The target is a PemK/MazF family toxin from a type II toxin-antitoxin system of Streptosporangiales, and the sequence used may be a single domain of it. The site combines a strand surface offering hydrophobic contacts with a lysine-bearing loop and nearby arginines. The binder is a nanobody (VHH). All structures and binding outcomes here are predictions from modeled interfaces, not measurements.

Target sequence: MPHPSDPPKRGEIYWVDHNPARGSEQAGMRPGVIISRDSFNSRMRVVVVATMTSQVKPSLTKVAVMLPRNQPLKKEGQILSFQIMTIDKARLGGYMGCLDKNQIEDLKESLRFVWDL

Starting nanobody: QVQLVESGGGLVQAGGSLRLSCAASGRNFSNAVMAWFRQAPGKEREFVAAVLSDGNTLYADSVKGRFTISRDNAKNTVFLQMNSLKPEDTAVYYCAATEEDEDFIEVGEMDYWGQGTQVTVSS

Structure prediction before any mutation:
Amino acid sequence: MPHPSDPPKRGEIYWVDHNPARGSEQAGMRPGVIISRDSFNSRMRVVVVATMTSQVKPSLTKVAVMLPRNQPLKKEGQILSFQIMTIDKARLGGYMGCLDKNQIEDLKESLRFVWDL
Amino acid sequence: QVQLVESGGGLVQAGGSLRLSCAASGRNFSNAVMAWFRQAPGKEREFVAAVLSDGNTLYADSVKGRFTISRDNAKNTVFLQMNSLKPEDTAVYYCAATEEDEDFIEVGEMDYWGQGTQVTVSS
Repeated sequence: MPHPSDPPKRGEIYWVDHNPARGSEQAGMRPGVIISRDSFNSRMRVVVVATMTSQVKPSLTKVAVMLPRNQPLKKEGQILSFQIMTIDKARLGGYMGCLDKNQIEDLKESLRFVWDL
Repeated sequence: QVQLVESGGGLVQAGGSLRLSCAASGRNFSNAVMAWFRQAPGKEREFVAAVLSDGNTLYADSVKGRFTISRDNAKNTVFLQMNSLKPEDTAVYYCAATEEDEDFIEVGEMDYWGQGTQVTVSS
């Protein structure tokens, strides 16, 4: 089984206890993918993650990244490149897997699009 | 027809303990997620703890170190041991389960729900 990196690396996916903007209504355990660069992750007490959802919306082409079933999560999902949060490394839950090279490139493209870079 | 039946709720003083049980029937949940959620008056239902198909456990930050979830697959039953209870833990506690393994554990992803059991923590 793959093991998490220490410090966490970009593209790694962890369980995260989410605190939605409207309070605890949507507080649950969701996957979050590390989007901050490896040098940031090694130097800071925090990492930056993008939220993932199981409620896939295919119309979200450029602001999300589609993840097929078993690549790497058990069910299909989407990374929402516009929903990012900073989280203390100590609050990262268990390791769930890691994006492959192509998925990381898709994520980078989606992030560039969201920020118009 | 799947049923989840919670038991073990009640009134307890702050600092006390309770053990909740949830007996499942109609489907074996050994390869699925079983979880506890809670709903305090005037608030939305929130995640408390889950046990995954591989036996790994997840906890909301607010209960870590105080609550322990466990599962007995032979009895198709999940338990929640609640220690060091606080008045803020007062809520209706719901057992929930999925049809299959999941990577998202939130209200909208749960396929089956119990009726709930009241836990009241007095100061």

Numbering is sequential along each chain and follows no antibody scheme. At the start, the binder's CDR3 makes most of the contacts: its acidic residues face target K74, K75 and R30, while F104 and I105 lie against the strands. Binder F47 in the framework and L52 and L58 in CDR2 cover target G28, M29 and W15, and framework D61 pairs with target R91. Each step modifies the best design so far and is compared with it.

## Step 1

Introduced into the binder, V33->I + E102->D + V107->A gives a predicted affinity that is about the same. Binder positions 33 (CDR1) and 107 (CDR3) have no lasting contact with the target before or after. The shorter D102 keeps the salt bridge to target K75 and now rests against that lysine, while binder E100 stops doing so. The starting design stays.

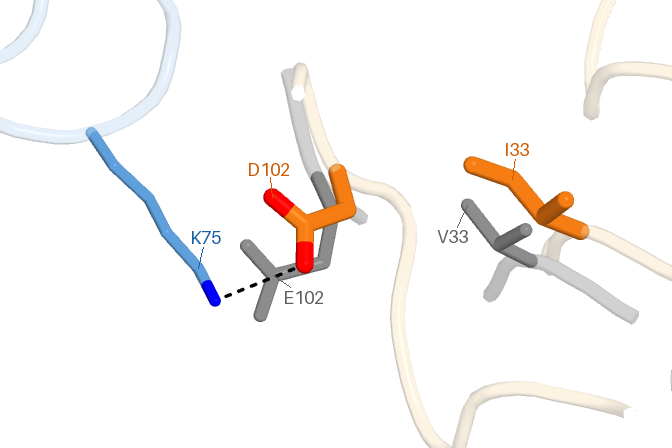
E102->D and V33->I with target K75; in close-ups the old side chain is gray, the new one orange and target residues blue. These views use one predicted model apiece and draw its polar contacts as dashes; the text goes by what most predictions agree on, which may be fewer bonds.

## Step 2

The change is F104->N, and the predicted verdict is strongly destabilizing for binding. In CDR3, the phenylalanine sits against target R30, P31, M52, T53 and S54. With asparagine, the binder cannot be placed reliably. A small polar amide probably cannot replace the broad nonpolar surface of the ring, and F104 is kept.

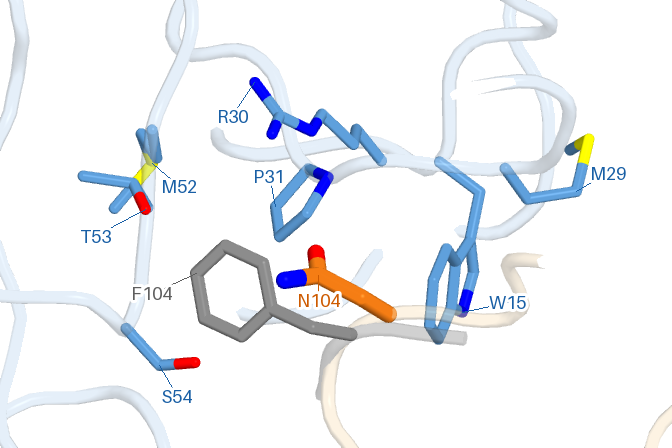
F104->N with target W15, M29, R30, P31 and M52 to S54.

## Step 3

With E100->Y + F104->L, the binder is expected to bind far less tightly. Tyrosine removes the charge that paired binder E100 with target K75, and leucine leaves position 104 hydrophobic but smaller and no longer flat. No dependable complex emerges, so the two effects cannot be separated. Neither substitution is kept.

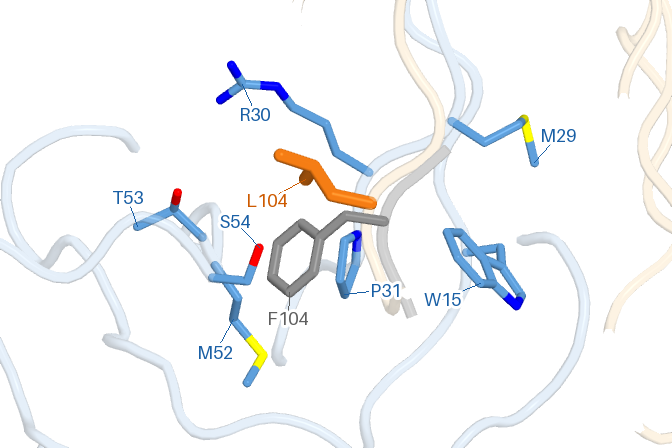
F104->L with target W15, M29, R30, P31 and M52 to S54.

## Step 4

Predicted binding after L58->Y is much weaker. The CDR2 leucine lies against target W15 and M29, and the tyrosine variant has no trustworthy bound arrangement. A rigid ring with a hydroxyl may fit poorly where a compact, branched side chain sat. L58 stays.

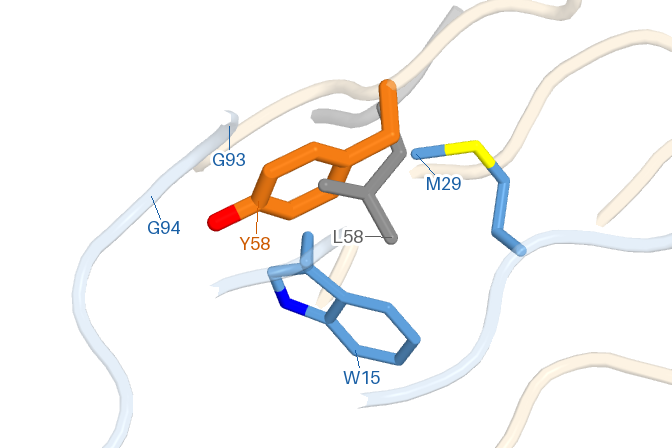
L58->Y with target W15, M29, G93 and G94.

## Step 5

The E102->L + F104->L variant is predicted to bind far more weakly than the best design so far. It gives up the charge that binder E102 offered target K75 as well as the ring at 104, and its position on the target is uncertain. Leucine at 104 is shared with step 3, which makes it the likelier cause, though it is never tested alone. Both are dropped.

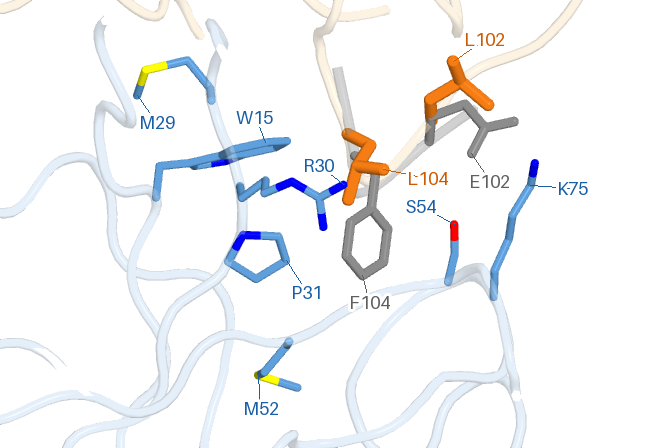
F104->L and E102->L with target W15, M29, R30, P31, M52, S54 and K75.

## Step 6

Introduced into the binder, D103->G gives a predicted affinity that is severely compromised. This CDR3 aspartate touches target L73, K74 and M96 and hydrogen-bonds to the backbone of K74 and K75. Glycine has no side chain to do this and adds flexibility, and the model finds no convincing complex. The aspartate appears to fasten CDR3 to the lysine loop, and it is retained.

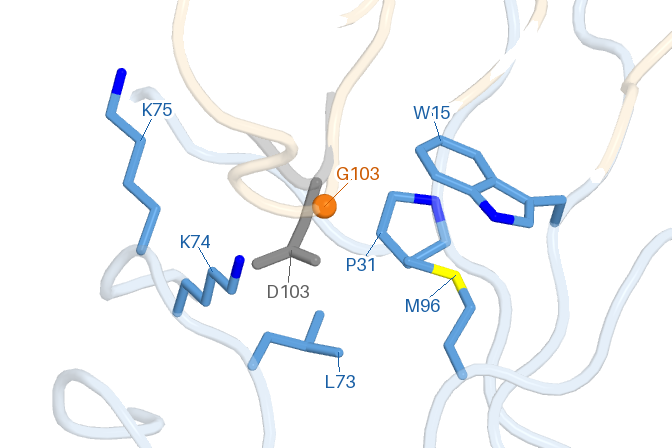
D103->G with target W15, P31, L73, K74, K75 and M96.

## Step 7

For L58->F + E109->I, the predicted verdict is strongly destabilizing. An aromatic ring again replaces the leucine beside target W15 and M29, while isoleucine cannot form the hydrogen bond from binder E109 to target S54. The bound structure is unresolved. Together with step 4, this suggests that rings suit position 58 poorly, although the CDR3 substitution may contribute. Neither is carried forward.

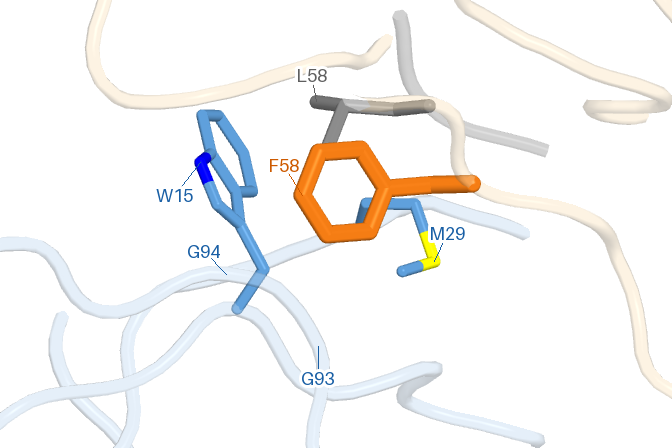
L58->F with target W15, M29, G93 and G94.

## Step 8

With E102->D alone, the binder is expected to bind about as tightly. The aspartate keeps the salt bridge to target K75 and lies against it. Binder E109 also gains a salt bridge to K75, while E100 loses its contacts there and D103 loses its hydrogen bond to the K75 backbone. The lysine seems able to exchange acidic partners with little net effect. The starting design remains the best design so far.

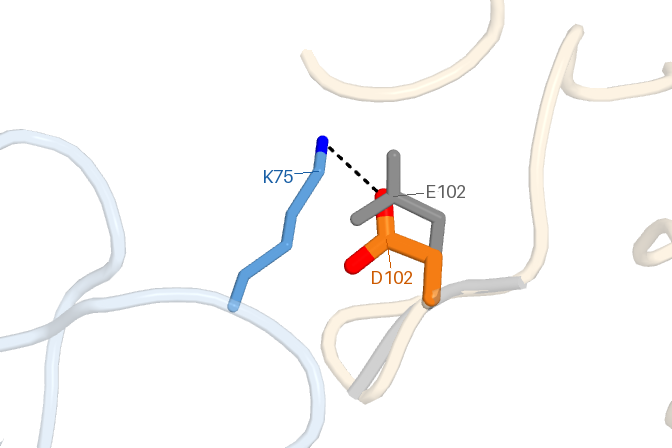
E102->D with target K75.

## Step 9

Predicted binding after E102->W + D103->I is much weaker. Two CDR3 carboxylates facing the target's lysine loop become bulky nonpolar groups, and no reliable placement is found. Losing the hydrogen bonds from binder D103 could be enough, given step 6, but the tryptophan's share is unknown. Both are discarded.

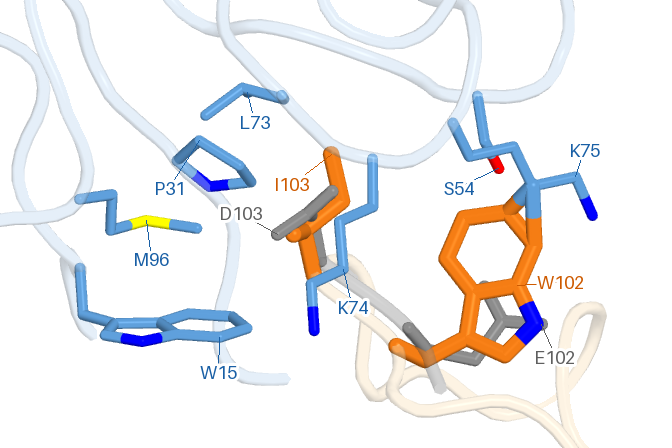
D103->I and E102->W with target W15, P31, S54, L73, K74, K75 and M96.

## Step 10

The A32->G + D101->S + E102->V variant is predicted to bind more strongly than the best design so far. Binder position 32, in CDR1, has no persistent target contact either way. S101 still rests on target K74 but loses the salt bridge. V102 gives up the salt bridge to target K75 and only grazes W15 and K74, and binder E100 also lets go of K75.

The contacts do not explain the gain, and no single substitution can be credited. These exposed ion pairs are evidently dispensable in the model, perhaps because water competes well for them. All three substitutions are carried forward.

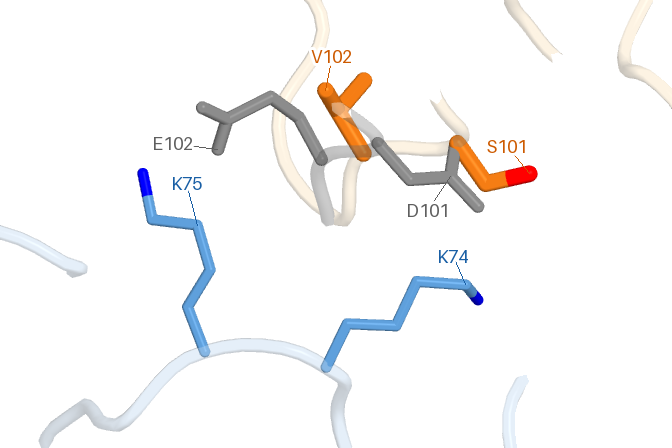
E102->V and D101->S with target K74 and K75.

## Step 11

Introduced into the binder, S101->D + I105->V gives a predicted affinity that is reduced. Aspartate restores the salt bridge to target K74. Valine keeps both the contact with target W15 and the backbone-to-backbone hydrogen bond with M29, and binder F47 gains a backbone hydrogen bond to target N19. The contacts thus leave the loss unexplained. Valine may cover W15 less fully, or the added charge may be unfavorable in an acidic loop. S101 and I105 stay.

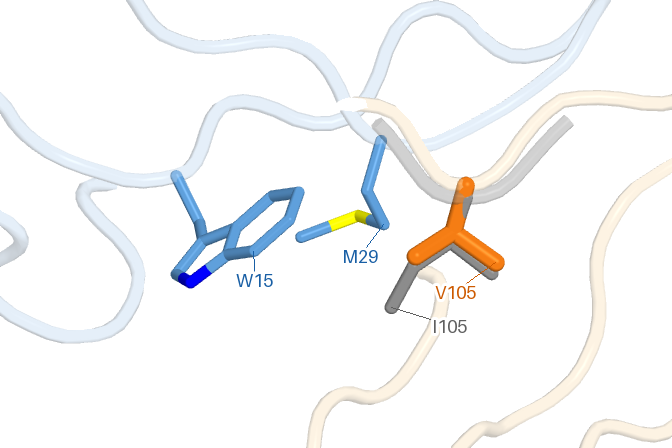
I105->V with target W15 and M29.

## Step 12

The change is E106->I, and the predicted verdict is stabilizing for binding. The CDR3 glutamate lay against target R30 and formed a salt bridge with it. Isoleucine still touches R30 and extends across target Q26, A27 and G28. Binder G108 gains a backbone hydrogen bond to Q26, while D103 loses contact with target M96. Wider nonpolar coverage of this stretch seems worth more than the ion pair. I106 joins the best design so far.

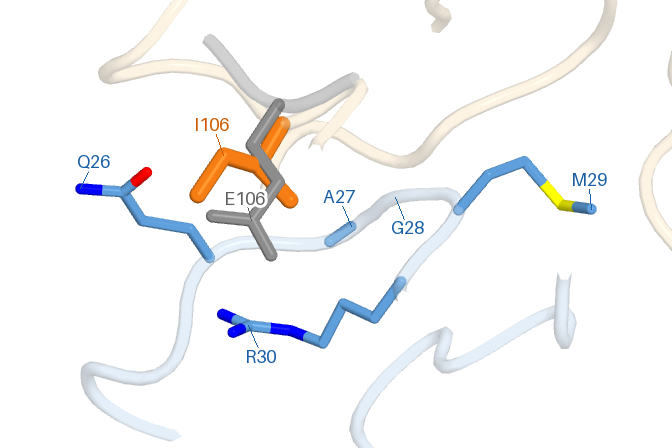
E106->I with target Q26, A27, G28, M29 and R30.

## Step 13

With D103->L, the binder is expected to bind far less tightly. In the best design so far, D103 forms a salt bridge with target K74 as well as hydrogen bonds to the K74 and K75 backbone. Leucine touches target L73 and K75 but makes none of these polar interactions, and binder S101 loses K74. Leucine resembles aspartate in shape, so the carboxylate is probably what matters. D103 stays.

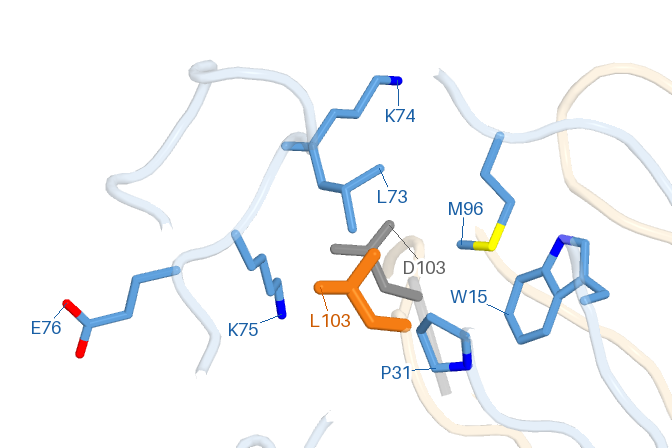
D103->L with target W15, P31, L73 to E76 and M96.

## Step 14

Predicted binding after D103->M is much weaker. Like leucine, methionine reaches target L73 and K75 without the hydrogen bonds or salt bridge, and binder S101 again loses target K74. A more flexible side chain apparently cannot make up for the missing carboxylate, so the aspartate is kept.

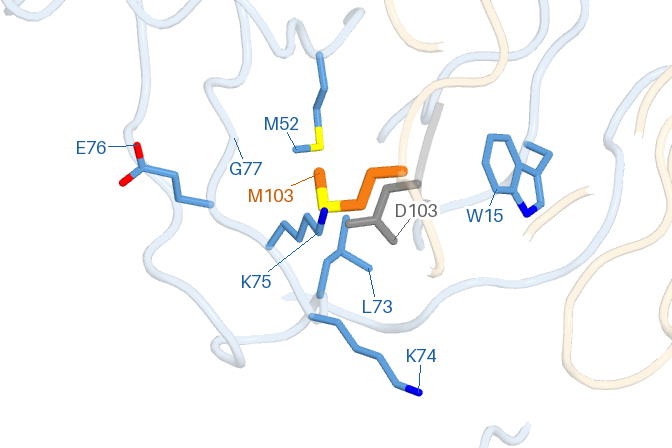
D103->M with target W15, M52 and L73 to G77.

## Step 15

The Y59->P + G108->S variant is predicted to bind more strongly than the best design so far. In CDR3, S108 keeps the backbone hydrogen bond to target Q26 and adds one through its hydroxyl. Binder V107 gains a backbone hydrogen bond to Q26 too, I105 now lies against target M29, and D103 regains target M96. In CDR2, position 59 only brushes M29 as either residue.

The firmer hold on Q26 is a plausible reason for the gain, but proline could also help by restraining the backbone beside binder L58. Both substitutions are carried forward.

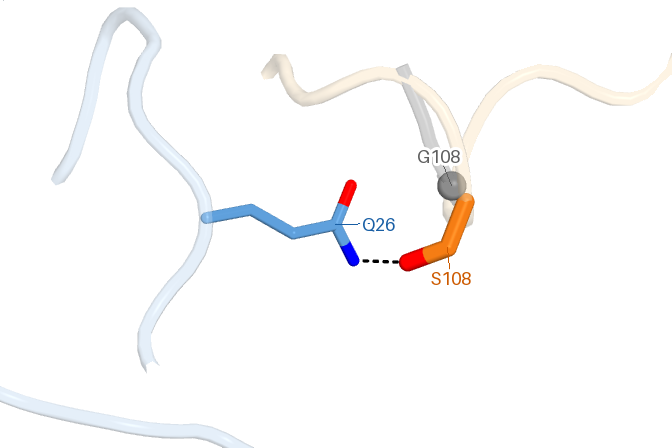
G108->S with target Q26.

## Step 16

Introduced into the binder, L52->V + L58->E gives a predicted affinity that is reduced. V52 sits against target W15, which L52 by now only skims. E58 keeps the contacts with target W15 and M29, reaches G93 and hydrogen-bonds to the G94 backbone. Binder S101 gains a hydrogen bond to target K74, while D103 loses target M96. The cost of placing a charge against a nonpolar patch may outweigh the added contacts, though the two CDR2 substitutions are not separated. Neither is kept.

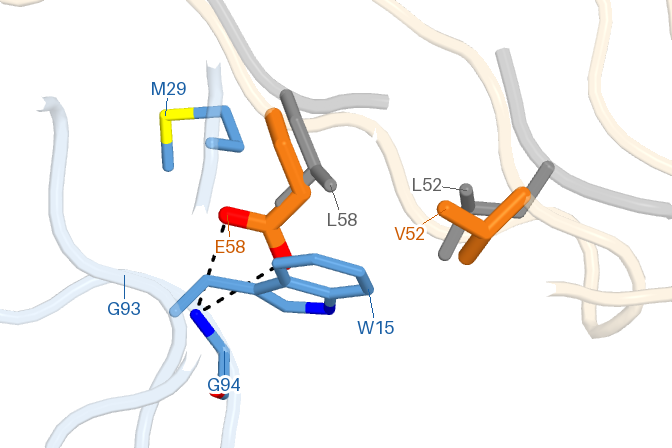
L58->E and L52->V with target W15, M29, G93 and G94.

## Resulting design

The best design overall comes from step 15 and carries A32->G + Y59->P + D101->S + E102->V + E106->I + G108->S. It is predicted to bind far more strongly than the starting nanobody, and its interface is modeled with confidence.

Final nanobody: QVQLVESGGGLVQAGGSLRLSCAASGRNFSNGVMAWFRQAPGKEREFVAAVLSDGNTLPADSVKGRFTISRDNAKNTVFLQMNSLKPEDTAVYYCAATEESVDFIIVSEMDYWGQGTQVTVSS

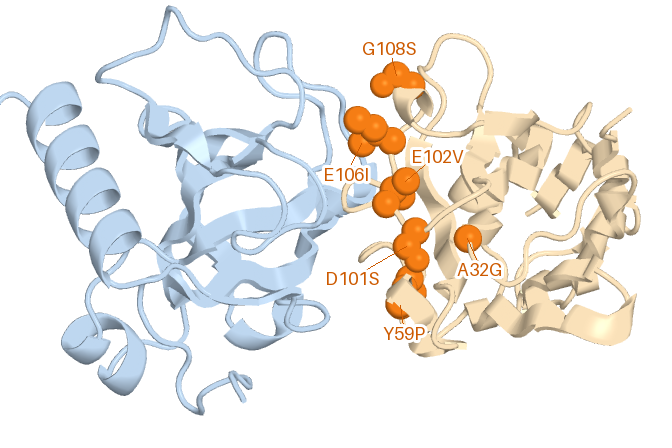
The whole final complex, with the target pale blue, the binder pale orange and side chains that differ from the start as orange spheres.

## What this target wants

The predictions favor a CDR3 with two anchors: an aspartate at 103 that bonds to the backbone of target K74 and K75, and a phenylalanine at 104 against target R30, P31 and M52 to S54. Around them they favor aliphatic side chains, with binder L58 and I105 on target W15 and M29, and I106 along target Q26 to R30. A small polar residue at 108 can hydrogen-bond to target Q26, although its benefit is seen only together with P59. Binder F47 on target G28 and M29, and D61 against target D17 and R91, complete the interface but are never varied.

The predictions argue against glycine or nonpolar residues at 103, smaller residues at 104, and a ring or possibly a charge at 58. They give little reason to pair every basic target residue with an acid: the favored design has neutral residues at 101, 102 and 106, and keeps the CDR3 carboxylate that also engages the target's backbone.